The starting design was a nanobody modelled against a helical, largely hydrophobic stretch of an integrase-like protein from Micrococcaceae. All structures and outcomes here came from structure prediction rather than measurement, and real binding may differ.

Target sequence: MYSDEKRPIIRDTTGLSRSYRFRWWAKYVGYTFFGPADVQPHLNPLEKLKHERALRVLRAHEAAGTPAPQEVVDAARDL

Starting nanobody, numbered sequentially rather than by an antibody scheme: QVQLVESGGGLVQAGGSLRLSCAASGSIDDDLAMGWYRQAPGKQRDFLAVIFSSGYALYADSVKGRFTISRDNAKNTAYLQMNSLKVEDTAVYYCAALPLGDDGTLYWGQGTQVTVSS

Modelled complex:
């Protein structure tokens, strides 16, 4: 059984450069406006983008020795 | 909750120009990507262009060179300048907006009719 819950877009941008954040939103907008609508969540490019961003922030917290906010932990979980 | 109101549609001769406007209002806490689609009768809705608050824009290949998207950030308004209009550009033109924050909902306007006569 797969989950219908969508990953949140985390607000924590720790470790994300301005260039990365711009490119990330460009992809998100591109997939939203150009991409197919009816893809299962694990195949959905938007879910993949949100997951990869969360993993990047999580790794930045680990490198800095700071605790990651719960939103980051939740968004980084595998399904 | 974002409301979108299109204006500027109407009847125009082929070769002419129109400028469409889309004003966004309501609870807009996040940055918006704003864009345009069109739908001719019996056809699928076609993407035309989208613009970020930075001014960065993406266009469908079918309208590059003829259509220009722009925006006024102070008014939360996007514009579609349509030049060199052809009869096949006849459609209902829809504004769409995507808040760049939470898992944002794509919001749609009511549509404005553009009719290009030969």
């Amino acid at each position: 059984m797969y989950s219908d819950e969508k990953r949140p877009i985390i607000r924590d941008t720790t470790g994300l450069s301005r260039s990365y954040r711009f490119r990330w939103w460009a992809k998100y907008v591109g997939y939203t406006f150009f991409g197919p609508a009816d893809v299962q969540p694990h195949l959905n490019p938007l879910e993949k983008l949100k997951h990869e961003r969360a993993l990047r922030v999580l790794r930045a917290h680990e490198a800095a020795g700071t605790p990651a906010p719960q939103e980051v932990v939740d968004a980084a979980r595998d399904l | 909750q974002v409301q979108l109101v299109e204006s500027g549609g109407g009847l125009v001769q082929a070769g002419g120009s129109l400028r469409l406007s889309c004003a966004a209002s309501g609870s807009i806490d996040d940055d918006l990507a704003m864009g345009w689609y069109r739908q001719a009768p019996g056809k699928q809705r076609d993407f035309l262009a989208v613009i970020f608050s930075s001014g960065y824009a993406l266009y469908a290949d079918s309208v590059k060179g003829r259509f220009t998207i722009s925006r006024d950030n102070a008014k939360n308004t996007a514009y579609l300048q349509m030049n060199s209009l052809k009869v096949e550009d006849t459609a209902v033109y829809y504004c769409a907006a995507l808040p760049l924050g939470d898992d944002g909902t794509l919001y749609w306007g009511q549509g404005t009719q553009v009719t290009v006569s030969s």

The binder's L98, in CDR3, lay at the centre, against target Y28, V29, T32 and F33. Binder A33, V50 and F52 gathered around target V29, while framework residues Y37 and F47 met target F33, with Y37 also hydrogen bonding to its backbone. This design served as the first running best, on which substitutions were made until a variant displaced it.

The first design combined A33G in CDR1, where alanine touched target V29, with G101K in CDR3, where glycine had no lasting contact. With these substitutions, the complex was predicted to be less stable. The variant could not be placed reliably. Losing the methyl group against V29 may have mattered, but so may the added lysine.

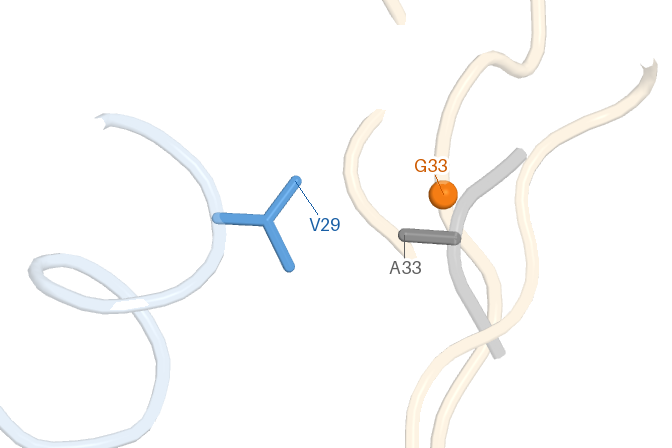
A33G beside target V29, with the old side chain in gray, the new in orange and the target in blue. Each close-up shows one of several predicted models, with close polar atoms joined by dashes; a bond that most other predictions lack is treated as absent in the text.

The next design paired G101W, at that same free position, with G35V in CDR1, where glycine grazed target F33. The variant was predicted to be a worse binder than the running best. Its pose was uncertain, leaving only the inference that one or both sites tolerated the added bulk poorly.

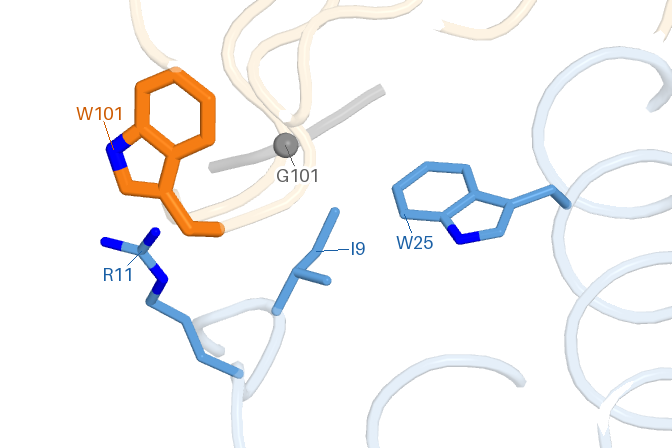
G101W with target I9, R11 and W25.

A33M, G35V, L98F and L100W enlarged four binder residues: those beside target V29 and F33, the central leucine, and a CDR3 leucine resting on target W25. Of the two designs, the running best was the better predicted binder. No dependable pose emerged. Hydrophobic surfaces must also match in shape, and these side chains may have overfilled the interface.

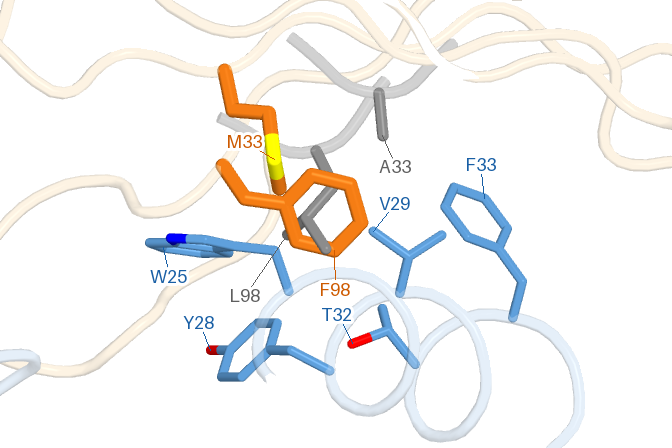
L98F and A33M among target W25, Y28, V29, T32 and F33.

Another design joined the central substitution L98H to S54L, L58T and Y59T in CDR2, where only L58 had a steady partner, target F34. A binder acquiring all four was expected to form a less stable complex. Its contacts remained unresolved, though exchanging two leucines for more polar residues plausibly weakened the hydrophobic core.

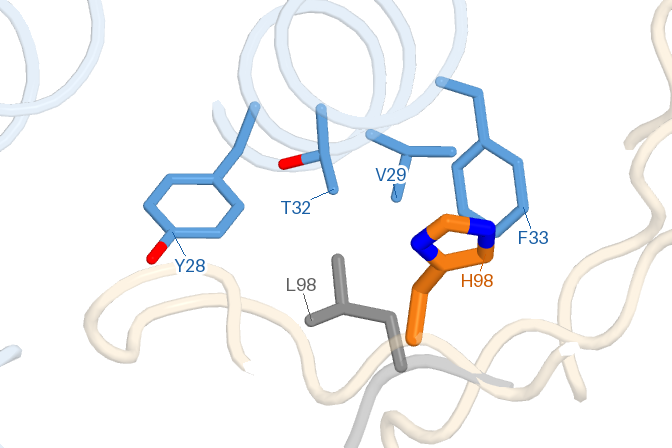
L98H, laid onto the earlier design's pose, with target Y28, V29, T32 and F33.

V50Y, Y56V, L98Y and G101M came next. In CDR2, V50 had touched target V29 and F33, and Y56 had touched target F22. This variant was modelled as binding less well than the running best. It had no trustworthy pose, and tyrosine may have been too large for the aliphatic sites at 50 and 98.

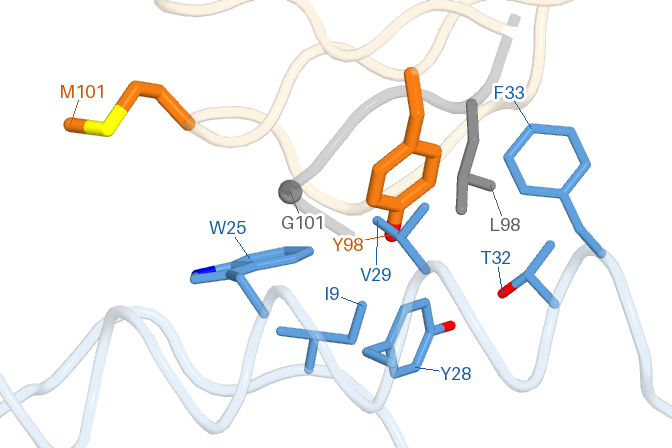
L98Y and G101M with target I9, W25, Y28, V29, T32 and F33.

Y56L, L98M, L100T and D103W replaced the binder's partners for target F22, the central helical patch, W25 and K6, respectively. Between this variant and the running best, the prediction favored the running best. With no reliable structure, the loss could not be traced to any one substitution.

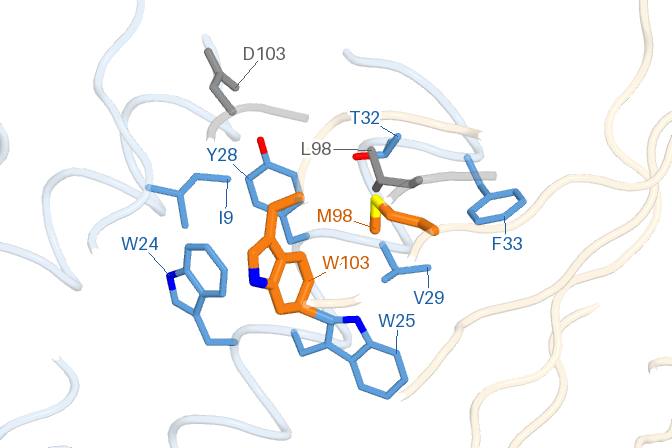
L98M and D103W with target I9, W24, W25, Y28, V29, T32 and F33.

F52L and L58M both lay in CDR2, where F52 had covered target W25, A26 and V29, and L58 had met target F34. With this pair, the complex was predicted to be far more stable. L52 kept the phenylalanine's partners, M58 reached target V29 and G30 as well as F34, and binder D31 settled against target W25. Flexible methionine probably suited the shallow surface left by G30, which has no side chain, although neither substitution was tested alone. Both were carried forward in the new running best.

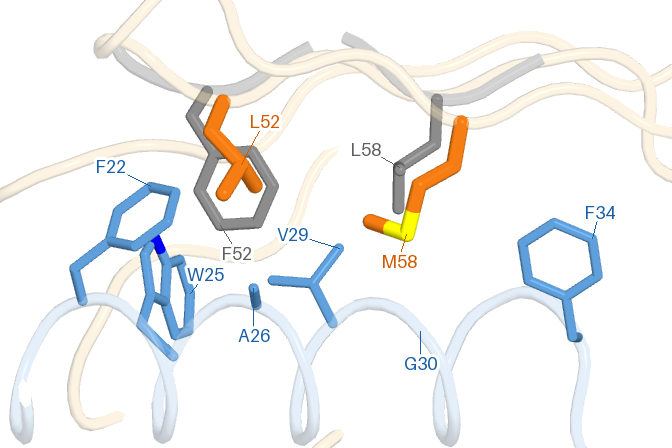
F52L and L58M with target F22, W25, A26, V29, G30 and F34.

The following design carried A33W, M58T, Y59L and D102Y. Binder A33 now touched target W25 and V29, and M58 spanned V29, G30 and F34; binder Y59 only brushed F34, as CDR3 residue D102 did I9 and Y28. The variant was computed to be a far worse binder than the running best. Its placement was uncertain, but crowding at 33 and lost reach at 58 were plausible causes.

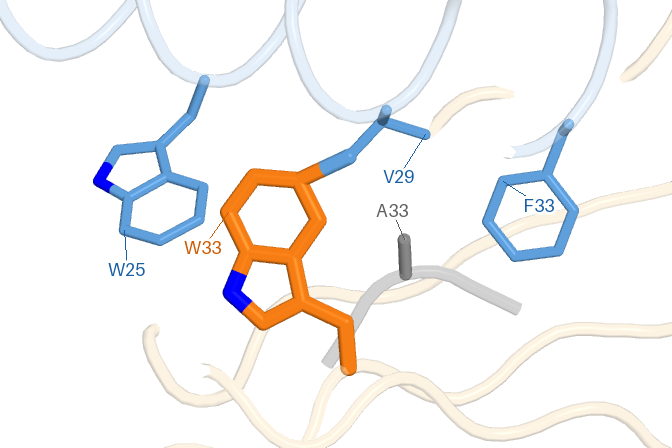
A33W with target W25, V29 and F33.

L98V and D102L altered the central leucine, then against target W25, Y28, T32 and F33, and the aspartate near target I9 and Y28. Of the two designs, the running best was predicted to bind far better. V98 retained only T32 and F33, and L102 found no steady partner. Binder D103 gained contact with target K6 and a salt bridge to target K50, apparently without compensating. Valine was probably too short to span the patch.

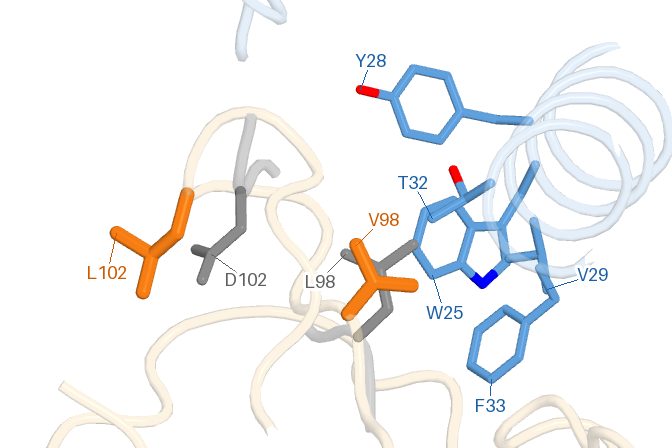
L98V and D102L with target W25, Y28, V29, T32 and F33.

L52E and D102I replaced the leucine over target W25, A26 and V29 and the same lightly engaged aspartate. Given these substitutions, the complex was expected to be far less stable. The binder adopted a different pose, with a salt bridge from E52 to target R21 and a hydrogen bond between the backbones of I102 and target I9. These polar contacts seemed a poor exchange for the hydrophobic cover of L52.

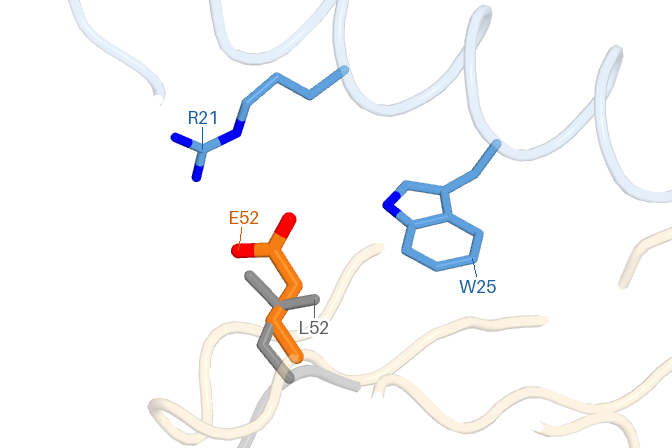
L52E with target R21 and W25, the old binder laid onto the new pose.

P99L and G104P removed one CDR3 proline and introduced another. P99 had only skimmed target W25, and G104 target Y28 and T32. The variant was predicted to be a better binder than the running best. L99 made no lasting contact, but P104 nestled against target I9, W25 and Y28, and binder D102 formed a salt bridge with target R11. Binder L52 gained target F22 and binder L100 gained V29, while D31 and L52 let go of W25. The new proline likely offered a nonpolar ring to the aromatic residues, though freeing position 99 may also have reshaped the loop. Both substitutions were kept.

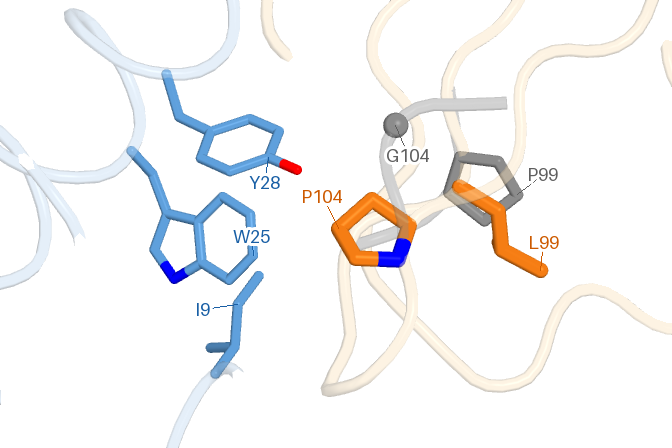
G104P and P99L with target I9, W25 and Y28, the old binder laid onto the new pose.

A96M, L100E, D102I and P104V all fell in CDR3. A96 had grazed target F33, L100 had touched W25 and V29, D102 had paired with R11, and P104 had met I9, W25 and Y28. Of the two designs, the better predicted binder was the running best, by a wide margin. M96 reached F33, but E100 kept only W25 and V104 only Y28. The salt bridge disappeared, as did the hydrogen bond from binder Y37, and these losses probably outweighed the new packing.

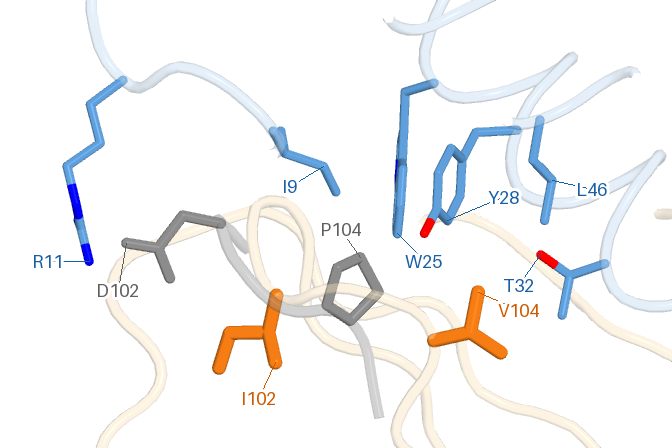
P104V and D102I with target I9, R11, W25, Y28, T32 and L46.

L100D and G101Q changed the leucine on target W25 and V29 and the glycine that lightly touched target I9 and W25. With this pair, the complex was modelled as less stable. D100 held W25 but lost V29, Q101 merely brushed I9, and binder L98 gained target W25 while losing F33. A hydrophobic contact had apparently been surrendered for a charge with no partner.

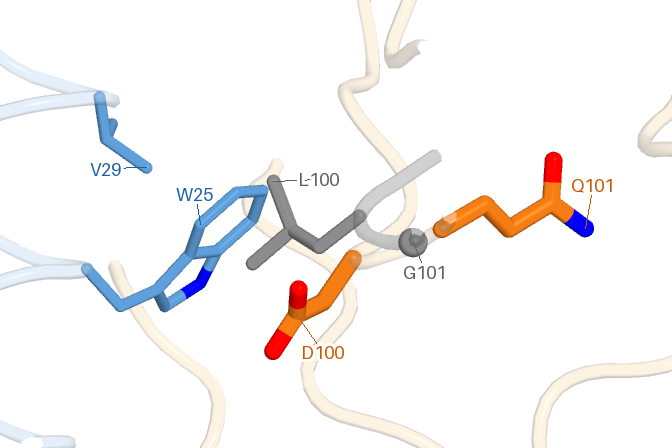
L100D and G101Q with target W25 and V29.

Next came L52S, S54V, D102S and P104K. Binder L52 had covered target F22, A26 and V29, S54 had skimmed F22, D102 had paired with R11, and P104 had lain against I9, W25 and Y28. The variant was predicted to bind far worse than the running best. No reliable pose was found; putting polar residues at two nonpolar contact sites was one likely cause.

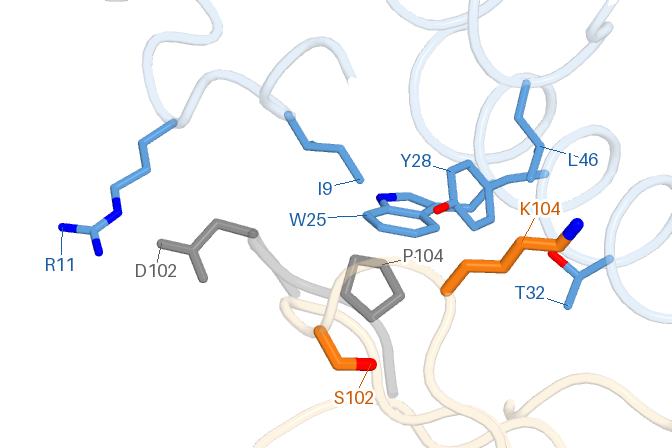
P104K and D102S, laid onto the earlier design's pose, with target I9, R11, W25, Y28, T32 and L46.

Another design combined L100D and G101Q with D102S and D103Y. In the running best, L100 touched target W25 and V29 and D102 held target R11, while G101 and D103 made little or no contact. Of the two, the variant was the better predicted binder. D100 took over the salt bridge to R11, added a backbone hydrogen bond to it and still touched W25. S102 bonded backbone to backbone with target I9, and Y103 lay against target P8. Binder L52 and L98 regained W25 as P104 left it. Since L100D and G101Q alone had been unfavorable, the substitutions at 102 and 103 made the difference, perhaps by freeing R11 for the new aspartate. All four were carried forward.

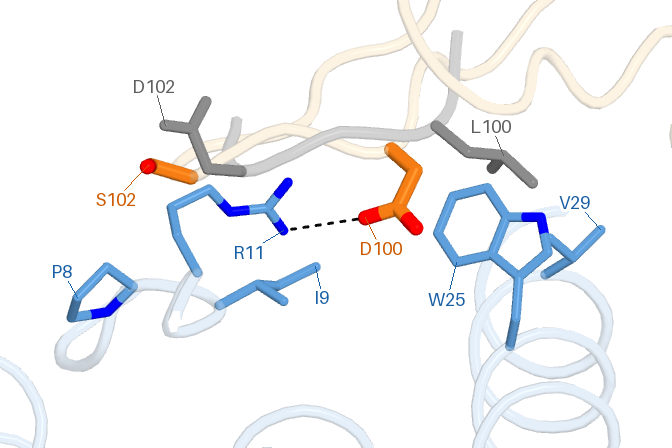
L100D and D102S with target P8, I9, R11, W25 and V29.

A33P, D100E, Q101T and S102P altered the alanine on target V29 and the CDR3 segment running along target I9, R11 and W25. A binder acquiring these was expected to form a far less stable complex. It could not be positioned with confidence. Proline restricts the backbone and lacks an amide hydrogen, so it may have disrupted the pairing with I9 or distorted CDR1.

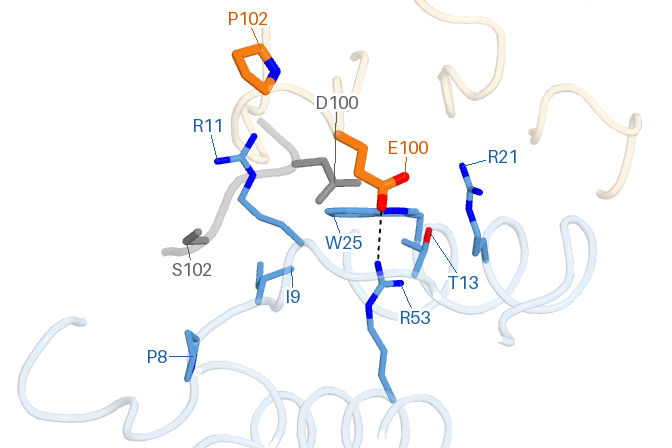
D100E and S102P with target P8, I9, R11, T13, R21, W25 and R53.

D31G, A96D, Y103F and L106Y were made together. Binder D31 and A96 had grazed target W25 and F33, respectively, Y103 had rested on P8, and L106 in CDR3 on T32 and F33. The variant was computed to be a far worse binder than the running best. Its contacts were unresolved, but a charge beside F33 or extra bulk at 106 could have disturbed the core.

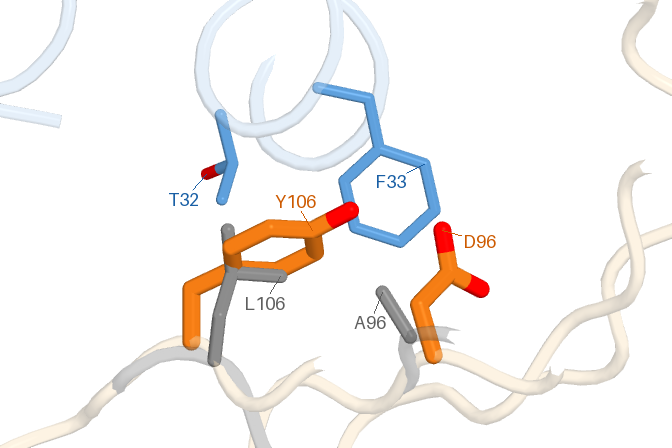
L106Y and A96D with target T32 and F33.

The best design overall carried F52L, L58M, P99L, L100D, G101Q, D102S, D103Y and G104P. It had a confidently modelled interface and was predicted to bind far better than the starting nanobody.

Its sequence: QVQLVESGGGLVQAGGSLRLSCAASGSIDDDLAMGWYRQAPGKQRDFLAVILSSGYAMYADSVKGRFTISRDNAKNTAYLQMNSLKVEDTAVYYCAALLDQSYPTLYWGQGTQVTVSS

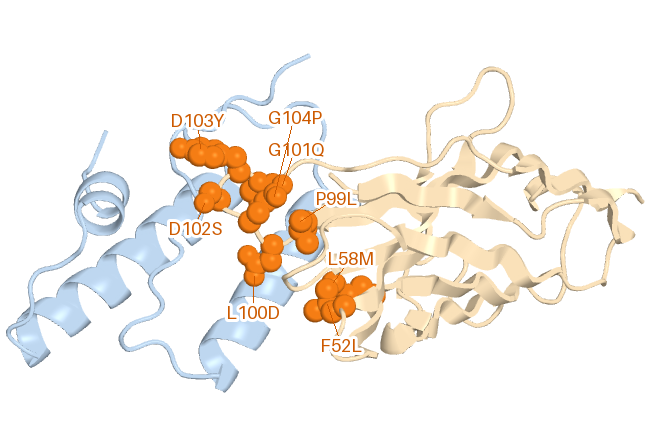
The whole final complex, with the target in pale blue, the binder in pale orange and side chains that differ from the start as orange spheres.

Against this target, the predictions favored a close hydrophobic fit over W25, Y28, V29, T32, F33 and F34. The binder supplied it with small A33, aromatic Y37 and F47, aliphatic V50, L52, L98 and L106, and flexible M58, while S54 and Y56 covered target F22. They also favored a CDR3 that followed the target's loop, with an aspartate placed to pair with R11, a backbone hydrogen bond from position 102 to I9, tyrosine at 103 against P8, and proline at 104 against I9 and Y28.

The predictions disfavored designs that replaced binder A33 or L98, added bulk at 35, 50 or 106, or put polar residues at 52, 58, 96 or 104. Because substitutions always came in groups, these were patterns rather than isolated effects. New salt bridges accompanied a predicted gain only where the hydrophobic core stayed in place.